The starting design is a helical minibinder of 76 residues, set against a kinase from Microbacteriaceae.

Target sequence: MLVQVCGLPGSGKSTLSSALADALSAPSLRVDAIEAAMWKYGIPRSQSGIAAYSVMHALAVPDLRRGLTVVADAVSGVEAARAGWVSTAEAAGVPLRVVEVVCPDLEEHRRRVEERENDLPGFVLPTWDEVERVRAEYEPRTDERLVVDSTRPLEETVREALDFVRGLS

Starting design: MSLLEMLEEYRALLDEVYEAAEGDPEARELVRGLYGFVRTAMEALEADPNKEPEDVRVIRASIAYFSDIFREYLAR

Predicted starting complex, target first:
Amino acid sequence: MLVQVCGLPGSGKSTLSSALADALSAPSLRVDAIEAAMWKYGIPRSQSGIAAYSVMHALAVPDLRRGLTVVADAVSGVEAARAGWVSTAEAAGVPLRVVEVVCPDLEEHRRRVEERENDLPGFVLPTWDEVERVRAEYEPRTDERLVVDSTRPLEETVREALDFVRGLS
Amino acid sequence: MSLLEMLEEYRALLDEVYEAAEGDPEARELVRGLYGFVRTAMEALEADPNKEPEDVRVIRASIAYFSDIFREYLAR
């Protein structure tokens, strides 16, 4: 299956997606890591956003067709990005499971963004102002998905996400 | 095909697009930026041919993505 973990920068996506990938013994793809690699090798930042999503799709399909679960960590804030994950799952002939990570405590979300350590060499972390712009552009969605509150203990949110992706609802 | 062979073919494709894009400054600006990508990737391969597999996968997929865009451009 394809597991798409989405949400605003600083919401806790990478923490949850890493824990899910470990629990599922699944390869994981992280859009920020792909962009960092693109920038490291000289792809202009003006071109890397859409390209990184397309690259993630291309990397995911072969593993999905081999029967592996793939966990994909990306903001996916607009319909075009969300439709791309649907198309990727369809091309691979696998189900799509969407897990949206939210941090509803605004002060905690800001603290995470501003105090976050960069775990990706060459990646430029967003400022709070940039996260607020992403929030303003983040389109409402009505698709079937699990919404996870990352202010809860990680053990609980990982268990909830695992039950959801395994069909234990 | 080796990553070096892919980069050489990609550079040739960029040259074709640059020539065809006379009067299209946006296309030429994109191509100029991607010459930097080709140069940086070739230099990195010469310095360490046993690079991390994930970086190699990203570079290969990036070349494929931009090549598709440019082949469509030339077909118009």

Nothing here is measured in a lab: every structure is predicted, and every outcome is computed from the modelled interface.

The binder presents its second and third helices to a mostly helical patch of the target. Binder residues F37, T40, A44, D55 and I59 gather around target Y41. Along helix 3, V58, A61, Y65 and F66 cover a largely nonpolar surface that includes target I34, A37, A51 and V55. This design is our first baseline, and a variant takes over that role only by outranking the current holder.

## Position 57: R to K

Binder R57, on helix 3, rests against target L59 and forms a salt bridge with target D63. What is the verdict on R to K at position 57? Beneficial, the prediction says.

K57 only grazes L59, and the salt bridge is gone, so the contacts do not explain the gain. K57 enters the baseline.

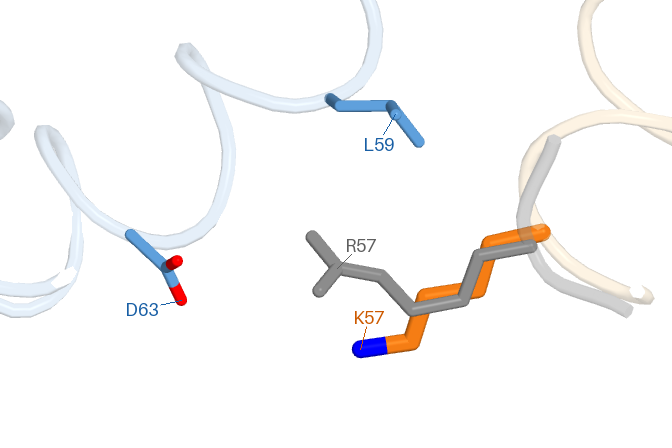
R to K at position 57 beside target L59 and D63, with the old side chain gray, the new one orange and target residues blue. Each close-up shows one of several predicted models, with close polar atoms joined by dashes; some don't hold up in repeat predictions, and the text doesn't count them.

## Position 57: K to V

Binder K57 has only that glancing contact with target L59. Does K to V at position 57 favour binding or disfavour it? It strongly disfavours predicted binding.

V57 does sit against L59, but valine has no charge, and its branching next to the backbone suits helices poorly. Either could outweigh the contact. We keep K57.

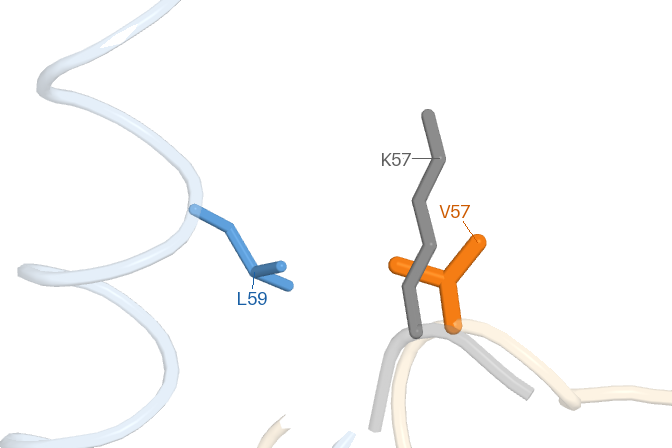
K to V at position 57, with target L59.

## Position 40: T to Y

Binder T40, on helix 2, lies against target Y41. Would a variant with T to Y at position 40 be preferred over the baseline? No, the baseline is expected to bind far better.

The variant cannot be placed reliably on the target. Plausibly, the closely surrounded Y41 leaves no room here for a second large ring. T40 stays.

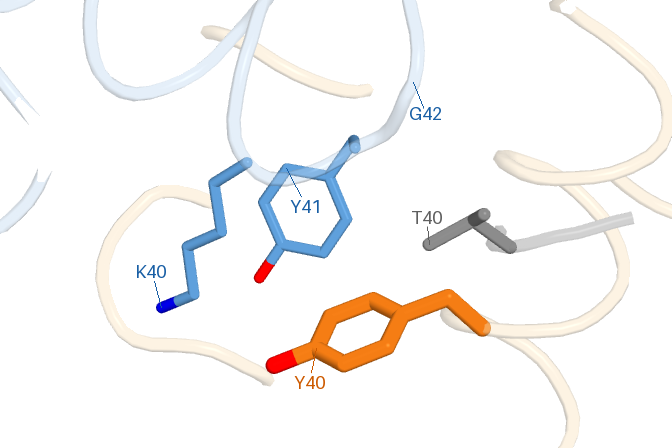
T to Y at position 40, with target K40, Y41 and G42.

## Position 55: D to T

On helix 3, binder D55 makes a salt bridge with target K40 and touches target A37 and Y41. How should we judge D to T at position 55? Highly detrimental, as modelled.

There is no trustworthy pose to inspect, but uncharged threonine cannot form a salt bridge, which is the likely cost. We retain D55.

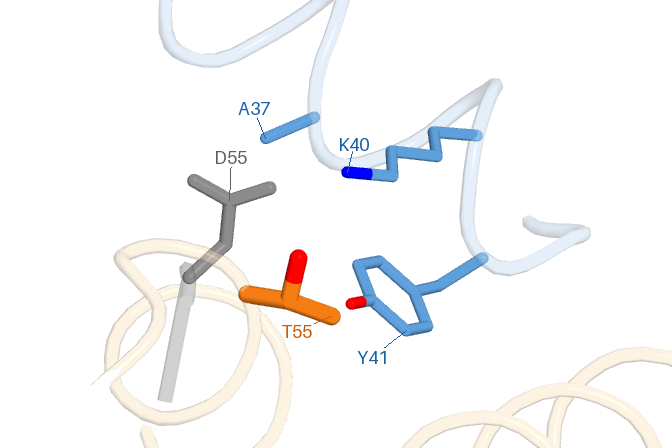
D to T at position 55, with the variant laid onto the earlier design's pose beside target A37, K40 and Y41.

## Position 65: Y to D

Further along helix 3, binder Y65 covers target A51 and S54. Does Y to D at position 65 help binding or hinder it? It is predicted to hinder it severely.

The bound arrangement becomes uncertain. Small target residues offer a surface for a broad ring, and aspartate probably leaves it uncovered while bringing a charge that prefers water. Y65 remains.

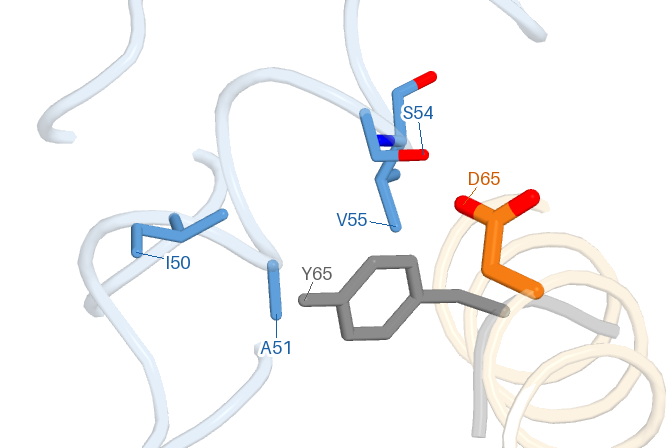
Y to D at position 65, with the variant overlaid on the earlier design's pose beside target I50, A51, S54 and V55.

## Position 41: A to M

Binder A41, on helix 2, hardly reaches target Y41. Would we choose A to M at position 41 over the baseline? No, the baseline has better predicted binding.

M41 now leans on Y41. Its long side chain may crowd the neighbours around that ring, or be costly to hold still. A41 stays.

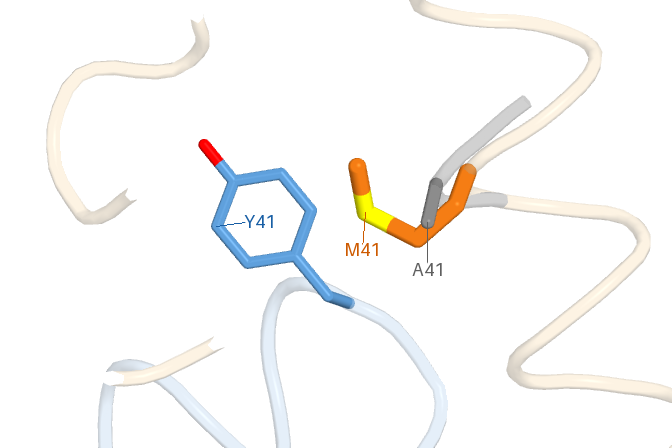
A to M at position 41, with target Y41.

## Position 54: E to F

Binder E54, early in helix 3, just brushes target Y41. What is the verdict on E to F at position 54? Beneficial, by computation.

F54 settles against target A33 and I34. The likely gain comes from shielding these nonpolar residues from water, a job that suits a phenyl ring better than a charged glutamate. F54 joins K57 in the baseline.

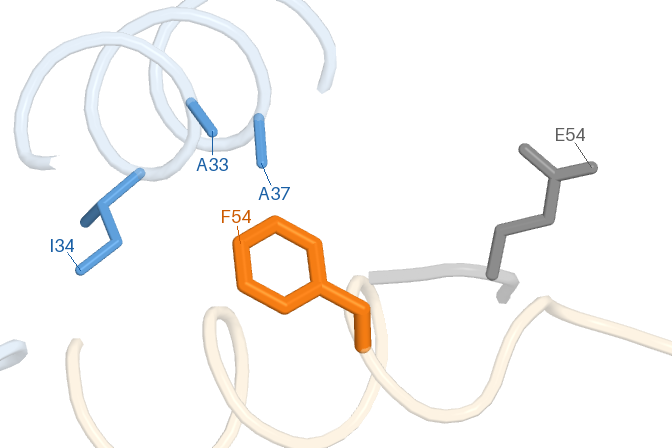
E to F at position 54, with the old binder laid onto the new pose beside target A33, I34 and A37.

## Position 54: F to W

Binder F54 now covers target A33 and I34. Does F to W at position 54 favour binding or disfavour it? It disfavours it in the prediction.

W54 keeps both contacts and adds target L29 and L59, but binder V58 loses its contact with I34. The larger ring seems to extend its reach at a neighbour's expense. We keep F54.

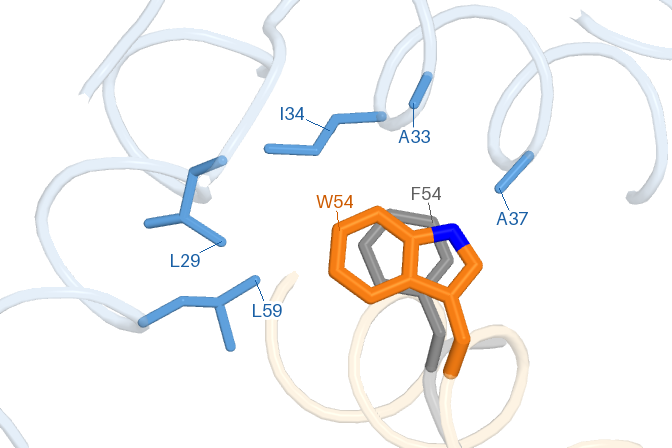
F to W at position 54, with target L29, A33, I34, A37 and L59.

## Position 54: F to R

Start again from binder F54 on target A33 and I34. Would F to R at position 54 engage the target better than the baseline? No, its modelled binding is far worse.

R54 gives up both contacts and merely skims target S28. Like the original glutamate, it is charged, which probably makes it a poor partner for this nonpolar patch. F54 remains.

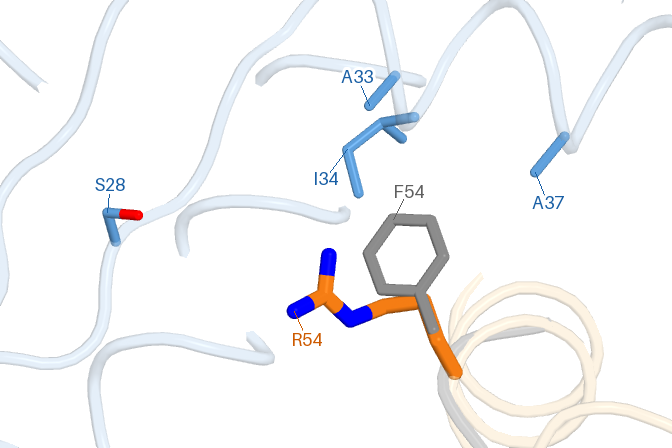
F to R at position 54, with target S28, A33, I34 and A37.

## Position 34: L to Q

Binder L34, on helix 2, makes faint contact with P44 in a target loop. How do we judge L to Q at position 34? Beneficial, as predicted.

Q34 forms a hydrogen bond with target Q47. Leucine's side chain cannot do this, so the matching of polar partners probably explains the gain. Q34 is carried forward with F54 and K57.

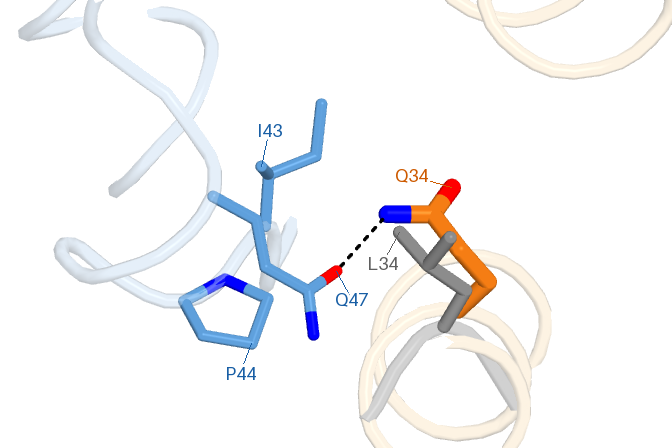
L to Q at position 34, with target I43, P44 and Q47.

## Position 65: Y to D again

In this updated baseline, binder Y65 still lies over target A51 and S54. Does Y to D at position 65 now favour binding or disfavour it? It heavily disfavours computed binding.

Again no dependable pose emerges. The contacts gained at binder positions 54 and 34 apparently cannot compensate for this edit. Y65 stays.

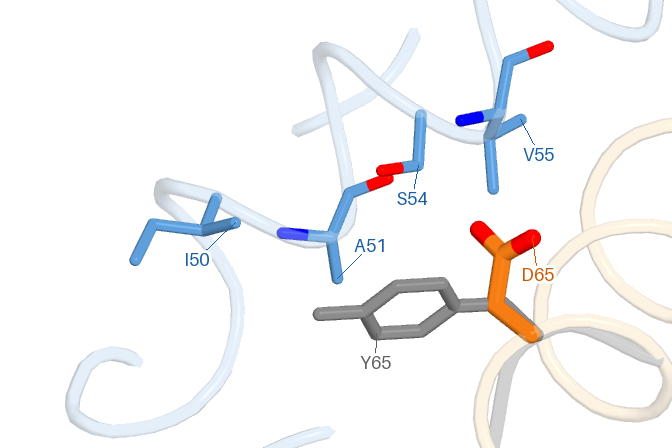
Y to D at position 65, with the variant superimposed on the earlier design's pose near target I50, A51, S54 and V55.

## Position 57: K to R

Binder K57 still scarcely meets target L59. Would K to R at position 57 be preferred over the baseline? No; neither is predicted to bind better.

R57 rests on L59 and hydrogen bonds to its backbone, without the earlier salt bridge to target D63. Lysine's earlier advantage thus seems to depend on the rest of the design, for reasons the contacts leave unclear. We retain K57.

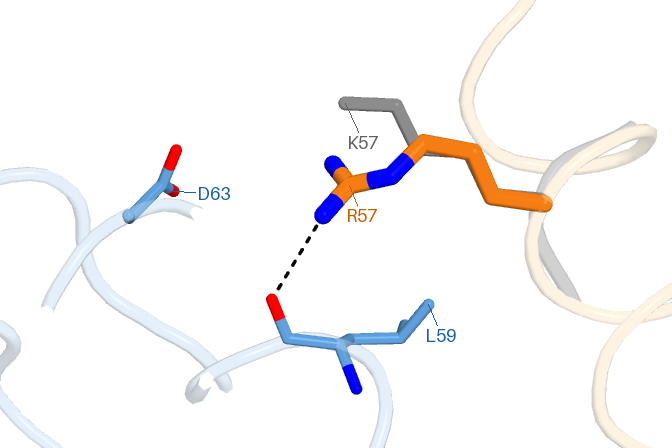
K to R at position 57, with target L59 and D63.

## Position 41: A to V

Return to binder A41, at the fringe of target Y41. What is the verdict on A to V at position 41? Neutral, as modelled.

V41 makes fuller contact with Y41, as methionine does. Perhaps the shorter valine fits without crowding, but neither variant profits from the added contact. A41 remains.

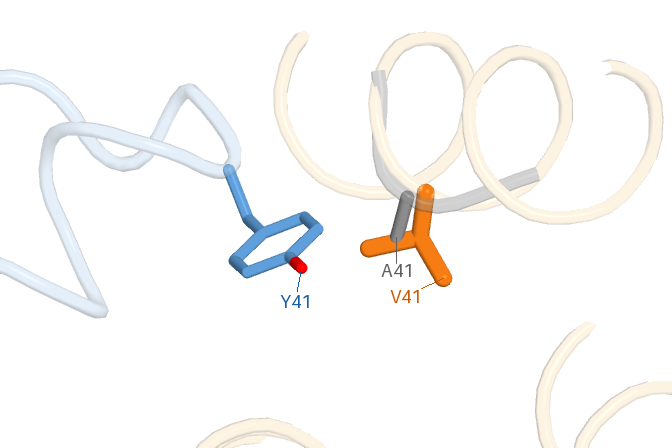
A to V at position 41, with target Y41.

## Position 58: V to I

Binder V58, on helix 3, nestles against target I34 and A37. Does V to I at position 58 help binding or hinder it? Neither, it seems from the prediction.

I58 touches the same residues, suggesting that the extra carbon is accommodated but adds little. We keep V58.

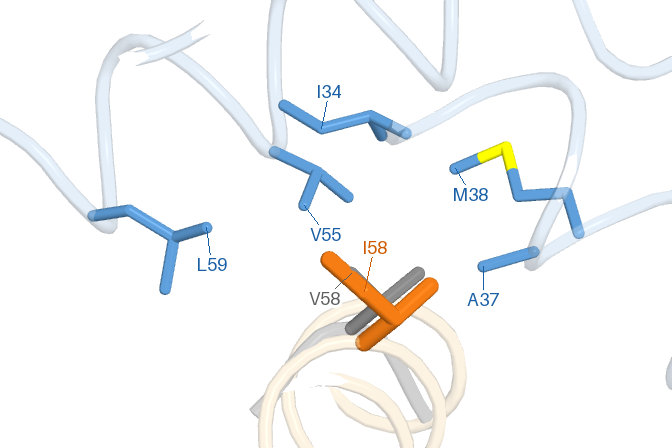
V to I at position 58, with target I34, A37, M38, V55 and L59.

## Position 37: F to M

Binder F37, on helix 2, spans target Y41 and I43. Would we prefer F to M at position 37 over the baseline? No, the baseline is expected to bind better.

M37 keeps I43 and meets target G42, but loses Y41. A flexible chain is probably a poorer partner for that tyrosine than a flat aromatic ring. F37 stays.

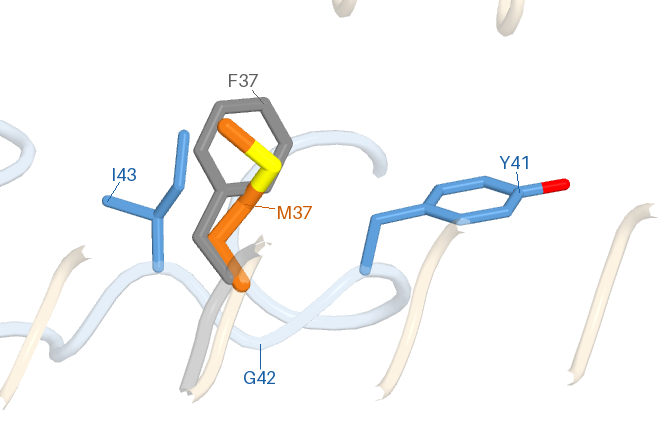
F to M at position 37, with target Y41, G42 and I43.

## What the target wants

The best design overall carries L to Q at position 34, E to F at position 54 and R to K at position 57. It ranks far above the start, and its interface is predicted with confidence.

Final design: MSLLEMLEEYRALLDEVYEAAEGDPEARELVRGQYGFVRTAMEALEADPNKEPFDVKVIRASIAYFSDIFREYLAR

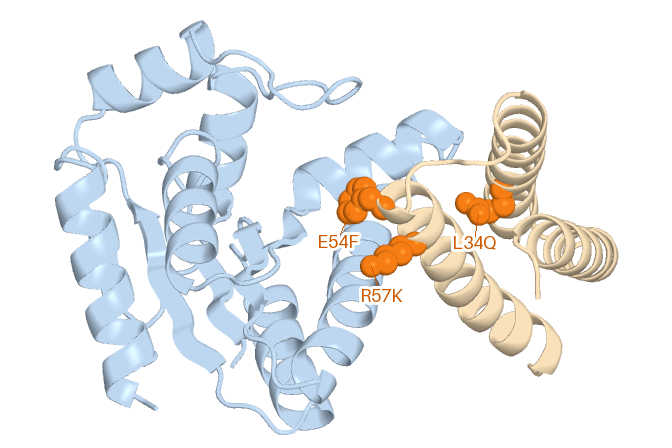
The whole final complex, with the target pale blue, the binder pale orange and side chains that differ from the start as orange spheres.

The predictions favour a close fit around target Y41, supplied by binder F37, T40, A44, K51, D55 and I59. Within that cluster, they prefer an aromatic ring at binder position 37, a compact residue at 40, and an acid at 55 to pair with target K40. At neighbouring binder position 41, alanine or valine suffices.

Along helix 3, they favour phenylalanine at 54 over target A33 and I34, valine or isoleucine at 58, and tyrosine at 65 over target A51 and S54. Binder A61 and F66 extend that surface, though no variant tests them. The preferred polar residues elsewhere are glutamine at binder position 34, bonding to target Q47, and lysine or arginine at 57.

On the binder, the predictions argue against charge at 54, aspartate at 65, valine at 57, and losing the acid at 55 or the ring at 37. They also discourage excess bulk: tyrosine at 40, methionine at 41 and tryptophan at 54. A side chain that touches more of this target does not necessarily improve predicted binding.